A tryptophan, projecting from a helix close to other aromatic side chains, was the landmark of this site on a NIPSNAP family protein from Micrococcales. The binder was a nanobody, numbered here sequentially along its chain and not by an antibody scheme. Structures and outcomes were all computed, not measured, so every effect on binding should be read as a prediction.

Target sequence, possibly one domain of the protein: MTFELRTYRSTPGRIDSLLARFRDHTDAIFATHGMVSLGYWVSDSDADTLIYVLRHDGDPALNWAAFQADPAWQAAKATSIEGGEIVADIQSIMMSPTDFSRAM

Starting nanobody: QVQLVESGGGLVQAGGSLRLSCAASERTFLIDFMGWFRQAPGKEREFVAAIMRVSGRTDYADSVKGRFTISRDNNKNTISLQMNSLKPEDTAVYYCAAGDFGSILSDEGYYVHWGQGTQVTVSS

A model of the two together, with the target as the first chain:
């Protein structure tokens, strides 16, 4: 299994729109592509920053490619940006578990 | 289907400059980042440079840092690659590519839309 730390910076003032897209669409779509979220957090020091961790079953690049091609995702994205972009930047760190991690 | 069209390739002497452009059209809401890859004869395709569409954050291959500059014009859905101090080793077909949702800009696996390529030839 491969783990991925994802950090999203929303466009200023659009964090609620970003959270709504994840709550209503993105999280469920992840699950259909071997991508299981372990948690979603908003940074206490920057309210426009969403952080989450994914567990990948299989190759992360292939999982993301399949996610991008999913018509459900494309529709959710198109709807979410009708009032303008809601995501300014995305960063990722690929991670391997240590042998002392608690249950994940 | 996103379409990507490259332009600006050609023949140039070593030490010269070229500017490549790539225009995206159709369903461009599917694009979060765009970049350039290149493939020389007999070699695997390699990363050159990429840019996030909204933030403008960039990444470059070590072999081109300081010589190449990627830029974007979001109003026209275009990116450009200014290539200065060109070397014969830069001779390749240059491909424009784009993806959604990826943040590992140097990994071609995150790019799902590809152009047809434009030839750049740097003579000694």
């Amino acid at each position: 299994m491969t783990f991925e730390l994802r950090t999203y910076r929303s466009t200023p003032g659009r964090i609620d729109s970003l959270l709504a897209r994840f709550r209503d669409h993105t999280d469920a779509i992840f699950a259909t592509h071997g991508m299981v979220s372990l948690g979603y957090w908003v940074s206490d020091s920057d309210a426009d920053t969403l952080i989450y961790v994914l567990r990948h079953d299989g190759d992360p690049a292939l999982n993301w490619a399949a996610f991008q091609a999913d018509p459900a995702w494309q529709a959710a994205k198109a709807t979410s940006i009708e009032g303008g972009e809601i995501v300014a930047d995305i960063q990722s760190i690929m991670m391997s578990p240590t042998d002392f991690s608690r249950a994940m | 289907q996103v379409q990507l069209v490259e332009s600006g390739g050609g023949l140039v002497q070593a030490g010269g400059s070229l500017r490549l452009s790539c225009a995206a059209s159709e369903r461009t809401f599917l694009i979060d980042f765009m970049g350039w890859f290149r493939q020389a004869p007999g070699k695997e395709r390699e990363f050159v440079a990429a840019i996030m569409r909204v933030s403008g954050r960039t990444d470059y291959a070590d072999s081109v840092k300081g010589r190449f500059t990627i830029s974007r014009d979001n109003n026209k859905n275009t990116i450009s690659l200014q290539m200065n101090s060109l070397k014969p080793e830069d001779t390749a077909v240059y491909y424009c590519a784009a993806g959604d949702f990826g943040s590992i800009l140097s990994d071609e696996g995150y790019y799902v839309h590809w152009g047809q390529g434009t030839q750049v030839t740097v003579s000694s």

That tryptophan, the target's Trp73, lay with Tyr8, Trp64 and Phe67 against the nanobody's CDR3. CDR1 met the helix carrying the target's Gln74 and Lys77, and CDR2 ran along its strand at Ala88 to Gln91. Each candidate was made from the best design so far, the incumbent, and compared with it.

The first candidate carried D32Y in CDR1, where the binder's Asp32 had formed a salt bridge with the target's Lys77. It was a poorer predicted binder and was dropped. Tyr32 packed against Lys77, as Phe29 now did too, but laying a ring on the lysine apparently gave too little in return for the charge pair.

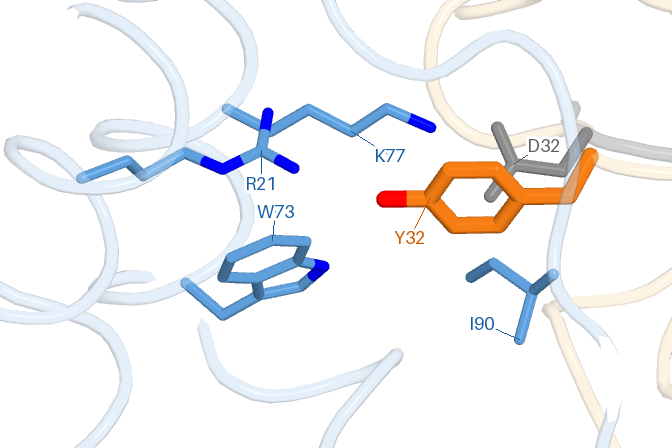
D32Y near the target's Trp73, Lys77 and Ile90, with the old side chain gray, the new one orange and target residues blue. Each close-up shows one of several predicted models, with close polar atoms joined by dashes; the description keeps to bonds found in a majority of the models.

M52R altered a CDR2 methionine that only grazed the target's Asp89 and Ile90. The candidate was predicted to bind worse. Arg52 packed on Ile90 and hydrogen-bonded to its backbone, and the binder's Phe29 and Phe101 also gained contacts. These gains did not explain the result, though confining a large charged group may have been costly.

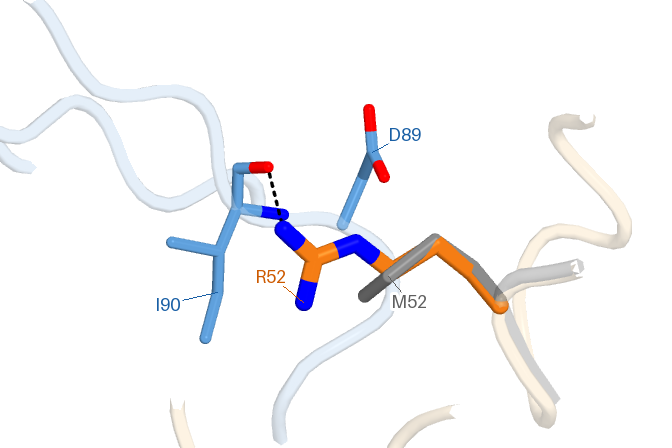
M52R beside the target's Asp89 and Ile90.

Next came F29R in CDR1. Phe29 had rested on the target's Ala78 and made a backbone hydrogen bond to Lys77. The modelled interface deteriorated. Arg29 packed on Ile81 instead, and the binder's Arg27 lost its hydrogen bond to Gln74. A further positive charge near the target's Lys77 was plausibly unwelcome.

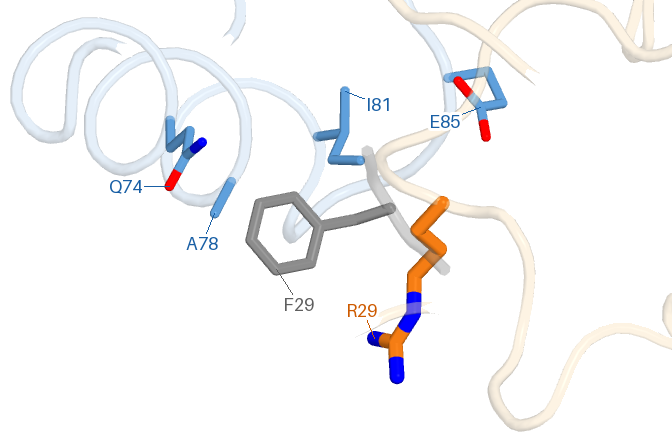
F29R with the target's Gln74, Ala78, Ile81 and Glu85.

G109W/V112L enlarged two CDR3 residues: Gly109 had brushed the target's Ala61, and Val112 had packed on Ala65 and Gln68. Predicted binding was about the same, so the starting design stayed. Leu112 kept the valine's partners, while Trp109 took up the contact with Ala61 that the binder's Tyr110 lost. The extra bulk seemed merely to exchange one contact for another.

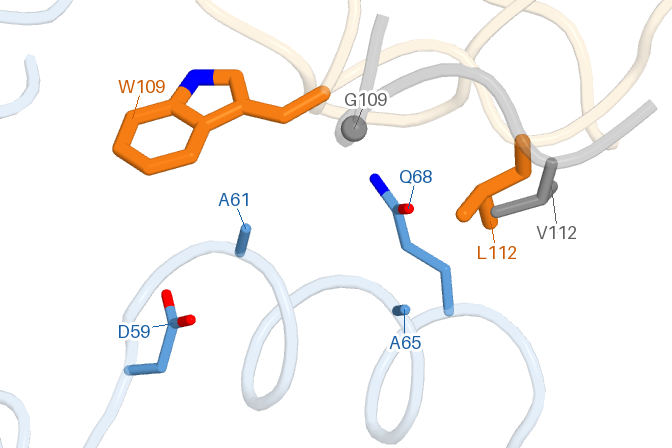
G109W/V112L facing the target's Ala61, Ala65 and Gln68.

S55I/R57K addressed the strand. The binder's Ser55 had paired backbone to backbone with the target's Ala88 and hydrogen-bonded to Asp89. Arg57 had formed a salt bridge with Asp89, packed on Gln91 and bonded to the Ile90 backbone. This candidate was expected to be a weaker binder. Lys57 retained only the salt bridge, and Ile55 only packed on Ala88 and Asp89. The lost hydrogen bonds probably mattered, although the two changes could not be separated.

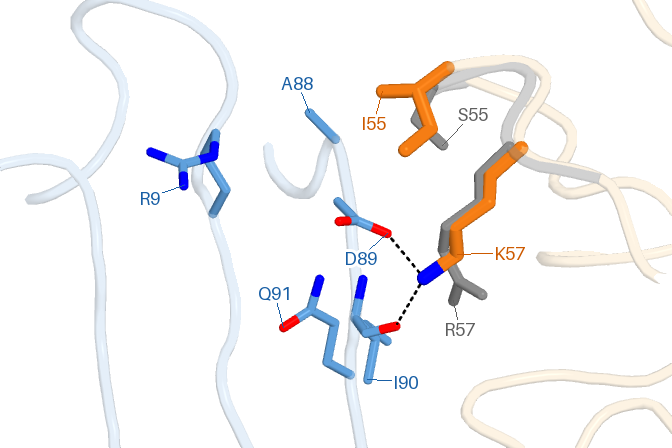
S55I/R57K along the target's Ala88, Asp89, Ile90 and Gln91.

F101V shrank the CDR3 residue that lay against the target's Tyr8, Trp64, Phe67 and Trp73. It was a better predicted binder and became the incumbent. Val101 gave up Tyr8 but kept the other aromatic partners, added packing on Gln68 and made a backbone hydrogen bond to the target's Arg6. The binder's Phe29 also reached Ile81. A compact hydrophobic side chain may have let the loop settle where its backbone could bond.

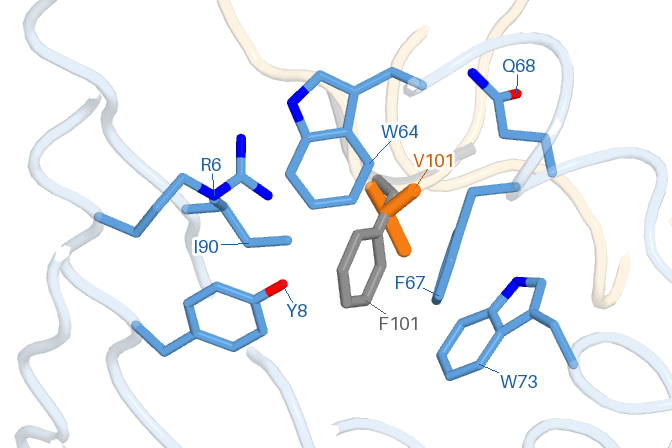
F101V among the target's Arg6, Tyr8, Trp64, Phe67, Gln68 and Trp73.

On this new background, S55L/D100M replaced the strand-pairing Ser55 along with Asp100 of CDR3. That aspartate had formed a salt bridge with the target's Lys77, hydrogen-bonded to Trp73 and held Gln68 through packing and a backbone bond. The candidate was predicted to bind far worse. Met100 kept only the Gln68 contacts, and Leu55 preserved the backbone pairing but lost the bond to Asp89. Putting greasy side chains against polar partners in two places was the likely cause.

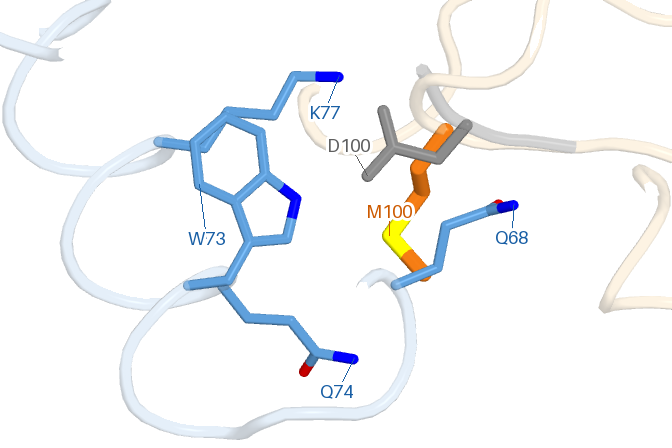
D100M with the target's Gln68, Trp73, Gln74 and Lys77.

G99A added a methyl group to a CDR3 glycine that scarcely met the target's Gln68. The modelled interface neither improved nor deteriorated appreciably, and the change was not kept. Ala99 remained marginal. The binder's Gly102 gained a backbone bond to Arg6 while Ser103 lost contacts with Ile90 and Ser92, shifts that may have cancelled.

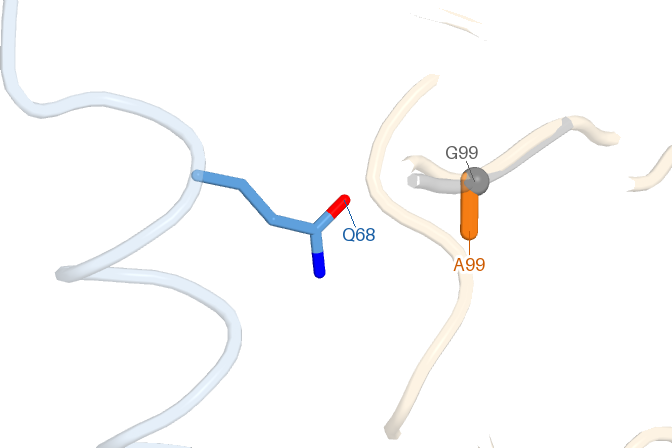
G99A near the target's Gln68.

F29D put an acid in place of the CDR1 ring that now covered the target's Ala78 and Ile81 and bonded through its backbone to Lys77. Predicted binding hardly moved, and the incumbent stood. Asp29 made little contact, and the binder lost the Asp32 salt bridge and its hydrogen bonds to Gln74 and Trp73. However, Leu30 and Asp100 gained backbone bonds to Lys77, and Val101 to Gln68, which perhaps compensated.

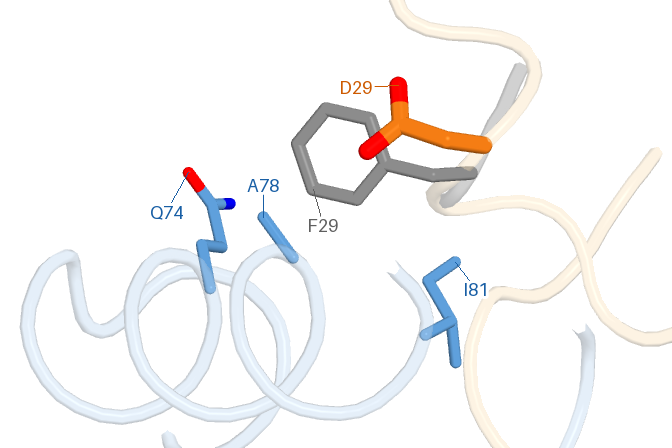
F29D beside the target's Gln74, Ala78 and Ile81.

R27Y/D100E changed the binder's Arg27, which hydrogen-bonded to the target's Gln74, and lengthened the acid that held Trp73 and Lys77. The candidate was expected to bind about as well as the incumbent and did not replace it. Tyr27 had no lasting contact and Glu100 only packed on Gln68. New backbone bonds from Val101 to Gln68 and Gly102 to Arg6 came with further losses, so the contacts did not readily explain the tie. Evidently the bonds of Asp100 were not indispensable in the model.

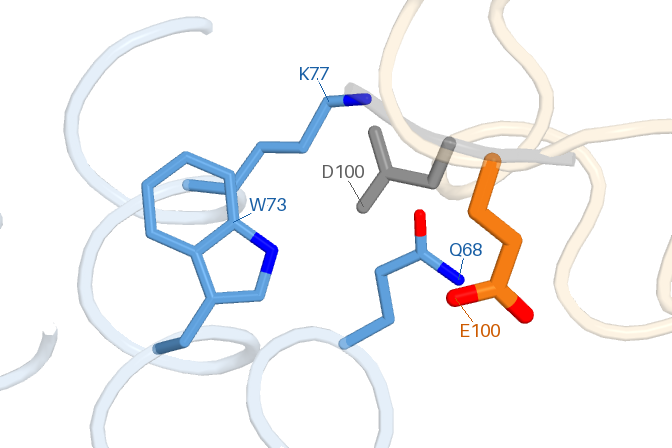
D100E with the target's Gln68, Trp73 and Lys77.

In F29I/V54Y, the replaced residues were Phe29, on the target's Ala78 and Ile81, and CDR2's Val54, on Glu85 and Ala88. The pair was predicted to destabilize the complex. Ile29 reproduced the phenylalanine's contacts and Tyr54 additionally reached the target's Thr11, but the binder's Arg53 lost its salt bridge with Glu85. The bulky tyrosine may have disturbed its neighbour, though neither change was tested alone.

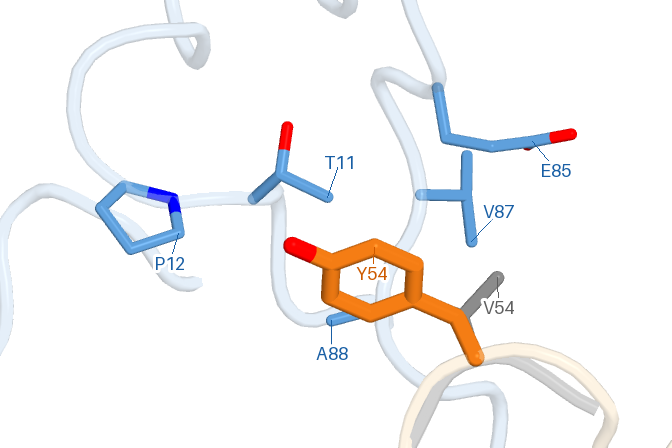
V54Y near the target's Thr11, Glu85, Val87 and Ala88.

L30F enlarged a CDR1 leucine that packed against the target's Gln74. The result was a poorer predicted binder. Phe30 found no additional partner, and the binder's Arg27 lost its hydrogen bond to the same glutamine, suggesting that the ring crowded a polar contact without adding useful packing.

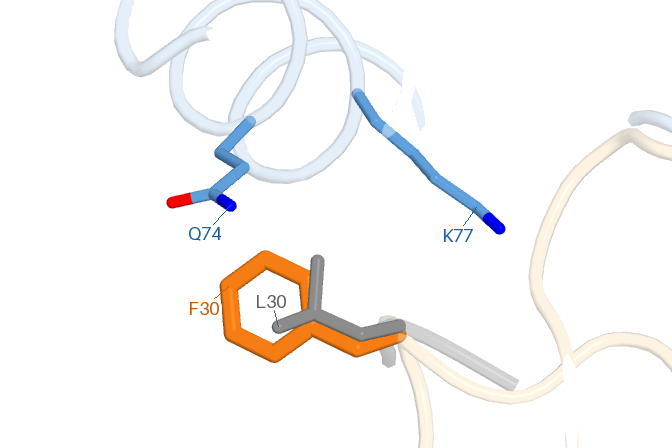
L30F against the target's Gln74 and Lys77.

M52L returned to the CDR2 methionine, which in the incumbent packed on the target's Asp89. The change was about neutral for predicted binding and was not adopted. Leu52 made the same contact, although the binder's Phe29 slipped off Ile81 and Ser103 off Ile90 and Ser92. A hydrophobic residue of similar size seemed an adequate substitute.

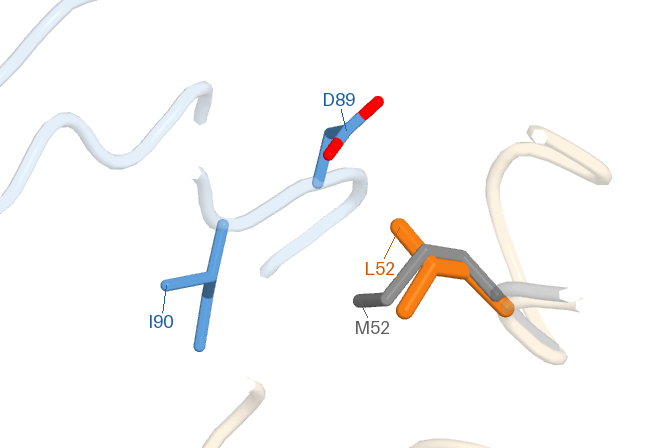
M52L next to the target's Asp89 and Ile90.

M52H/G99L combined another replacement of that methionine with a larger residue at Gly99, which only skimmed the target's Gln68. The candidate was expected to be neither a stronger nor a weaker binder, leaving the incumbent in place. His52 packed on Ala88 and Asp89 and bonded to the Ala88 backbone, while Leu99 stayed peripheral. The binder's Ser55 shifted from Asp89 toward Ala88, so the strand contacts appeared redistributed more than reinforced.

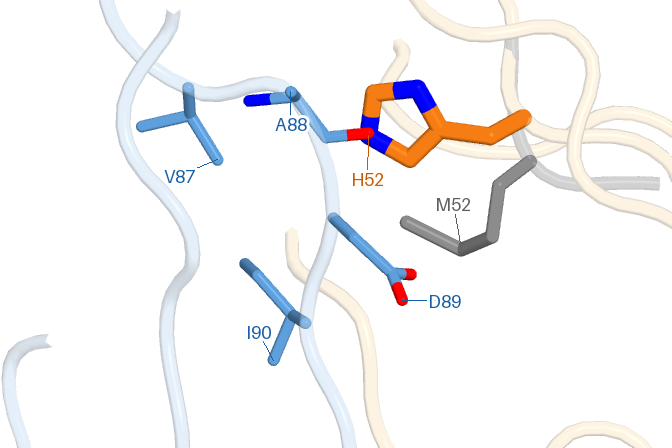
M52H along the target's Val87, Ala88, Asp89 and Ile90.

D100Q/Y110F removed the charge from Asp100, partner of the target's Trp73 and Lys77, and the hydroxyl from Tyr110, which lay on Ala61 and Trp64. The modelled interface deteriorated. Gln100 hydrogen-bonded to Gln68, Trp73 and Lys77, and Phe110 packed as before, but the salt bridge was gone, as was the bond from the binder's Ser55 to Asp89. Since the glutamate candidate had tied without that bridge, the loss of the acidic charge was at most a tentative explanation.

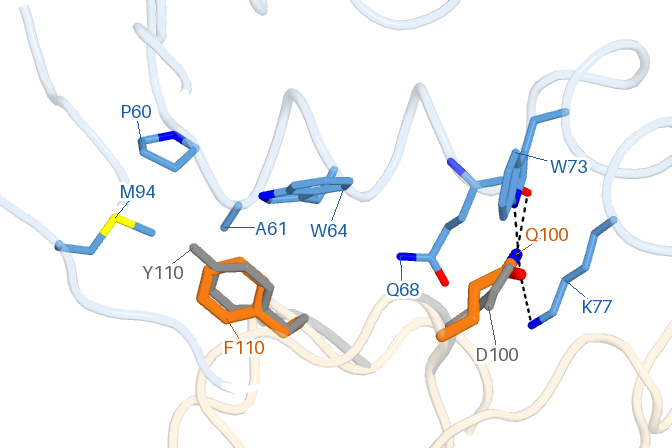
D100Q/Y110F with the target's Ala61, Trp64, Gln68, Trp73 and Lys77.

F29Y/G102K added a hydroxyl to the ring on the target's Ala78 and Ile81, and a long side chain to a CDR3 glycine lying lightly against Arg6 and Gln68. The candidate was predicted to bind worse. Tyr29 kept the old contacts. Lys102 formed a salt bridge with the target's Glu4, packed on Trp64 and bonded to Ser92, but it also came close to the positive Arg6. That repulsion may have outweighed the gains.

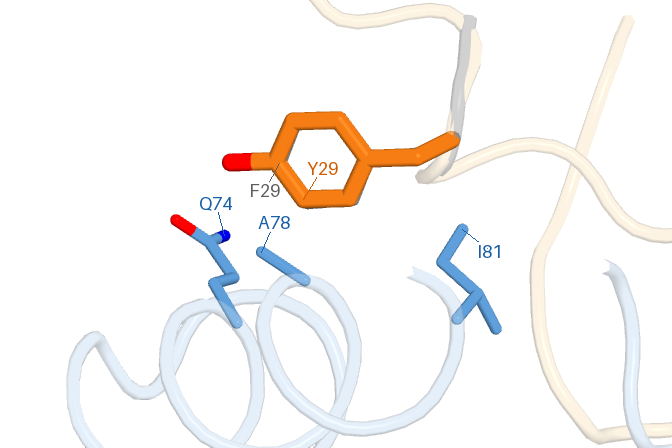
F29Y over the target's Gln74, Ala78 and Ile81.

D32L/S103L replaced two polar binder residues. Asp32 had paired with the target's Lys77, and Ser103 had packed on Ile90 and Gln91 and bonded to the Ser92 backbone. The pair was predicted to stabilize the complex and was carried forward. Both leucines packed on Ile90, as Val101 now did, and the backbones of Val101 and Gly102 bonded to Gln68. A hydrophobic cluster around Ile90 plausibly outweighed the lost polar bonds and the reduced packing of the binder's Tyr110 and Val112, though neither leucine could be credited alone.

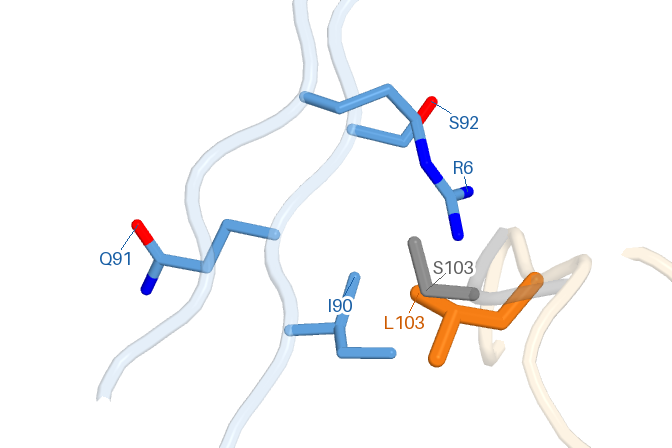
S103L near the target's Arg6, Ile90, Gln91 and Ser92.

That candidate, D32L/F101V/S103L relative to the start, was the best overall. It was a far better predicted binder than the starting nanobody, and its interface was modelled with confidence.

Final nanobody: QVQLVESGGGLVQAGGSLRLSCAASERTFLILFMGWFRQAPGKEREFVAAIMRVSGRTDYADSVKGRFTISRDNNKNTISLQMNSLKPEDTAVYYCAAGDVGLILSDEGYYVHWGQGTQVTVSS

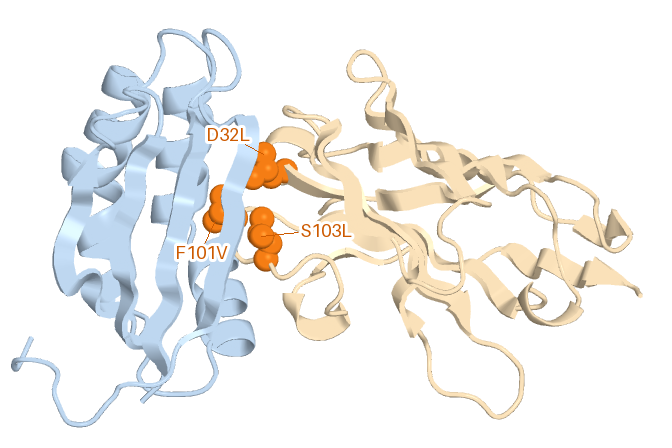
The final complex, with the target pale blue, the binder pale orange and side chains that differ from the start as orange spheres.

For this target, the predictions favored a hydrophobic centre with polar contacts around it. At binder position 101, compact valine suited the target's Trp64, Phe67 and Trp73 better than phenylalanine, with the loop backbone bonding to Arg6 and Gln68. Leucines at 32 and 103, taken together, suited the target's Ile90. Around them, the favored design kept Ser55 and Arg57 bonded to the Ala88 to Ile90 strand, and an acid at 100 facing Trp73 and Lys77. Binder positions 52, 99, 109 and 112 tolerated some changes without predicted gain.

The predictions argued against arginine at binder positions 29 and 52, and against aromatic rings at 30 and 32. From paired changes, and so less certainly, they also discouraged hydrophobic residues at 55 and 100, tyrosine at 54, and a positive charge at 102 beside the target's Arg6.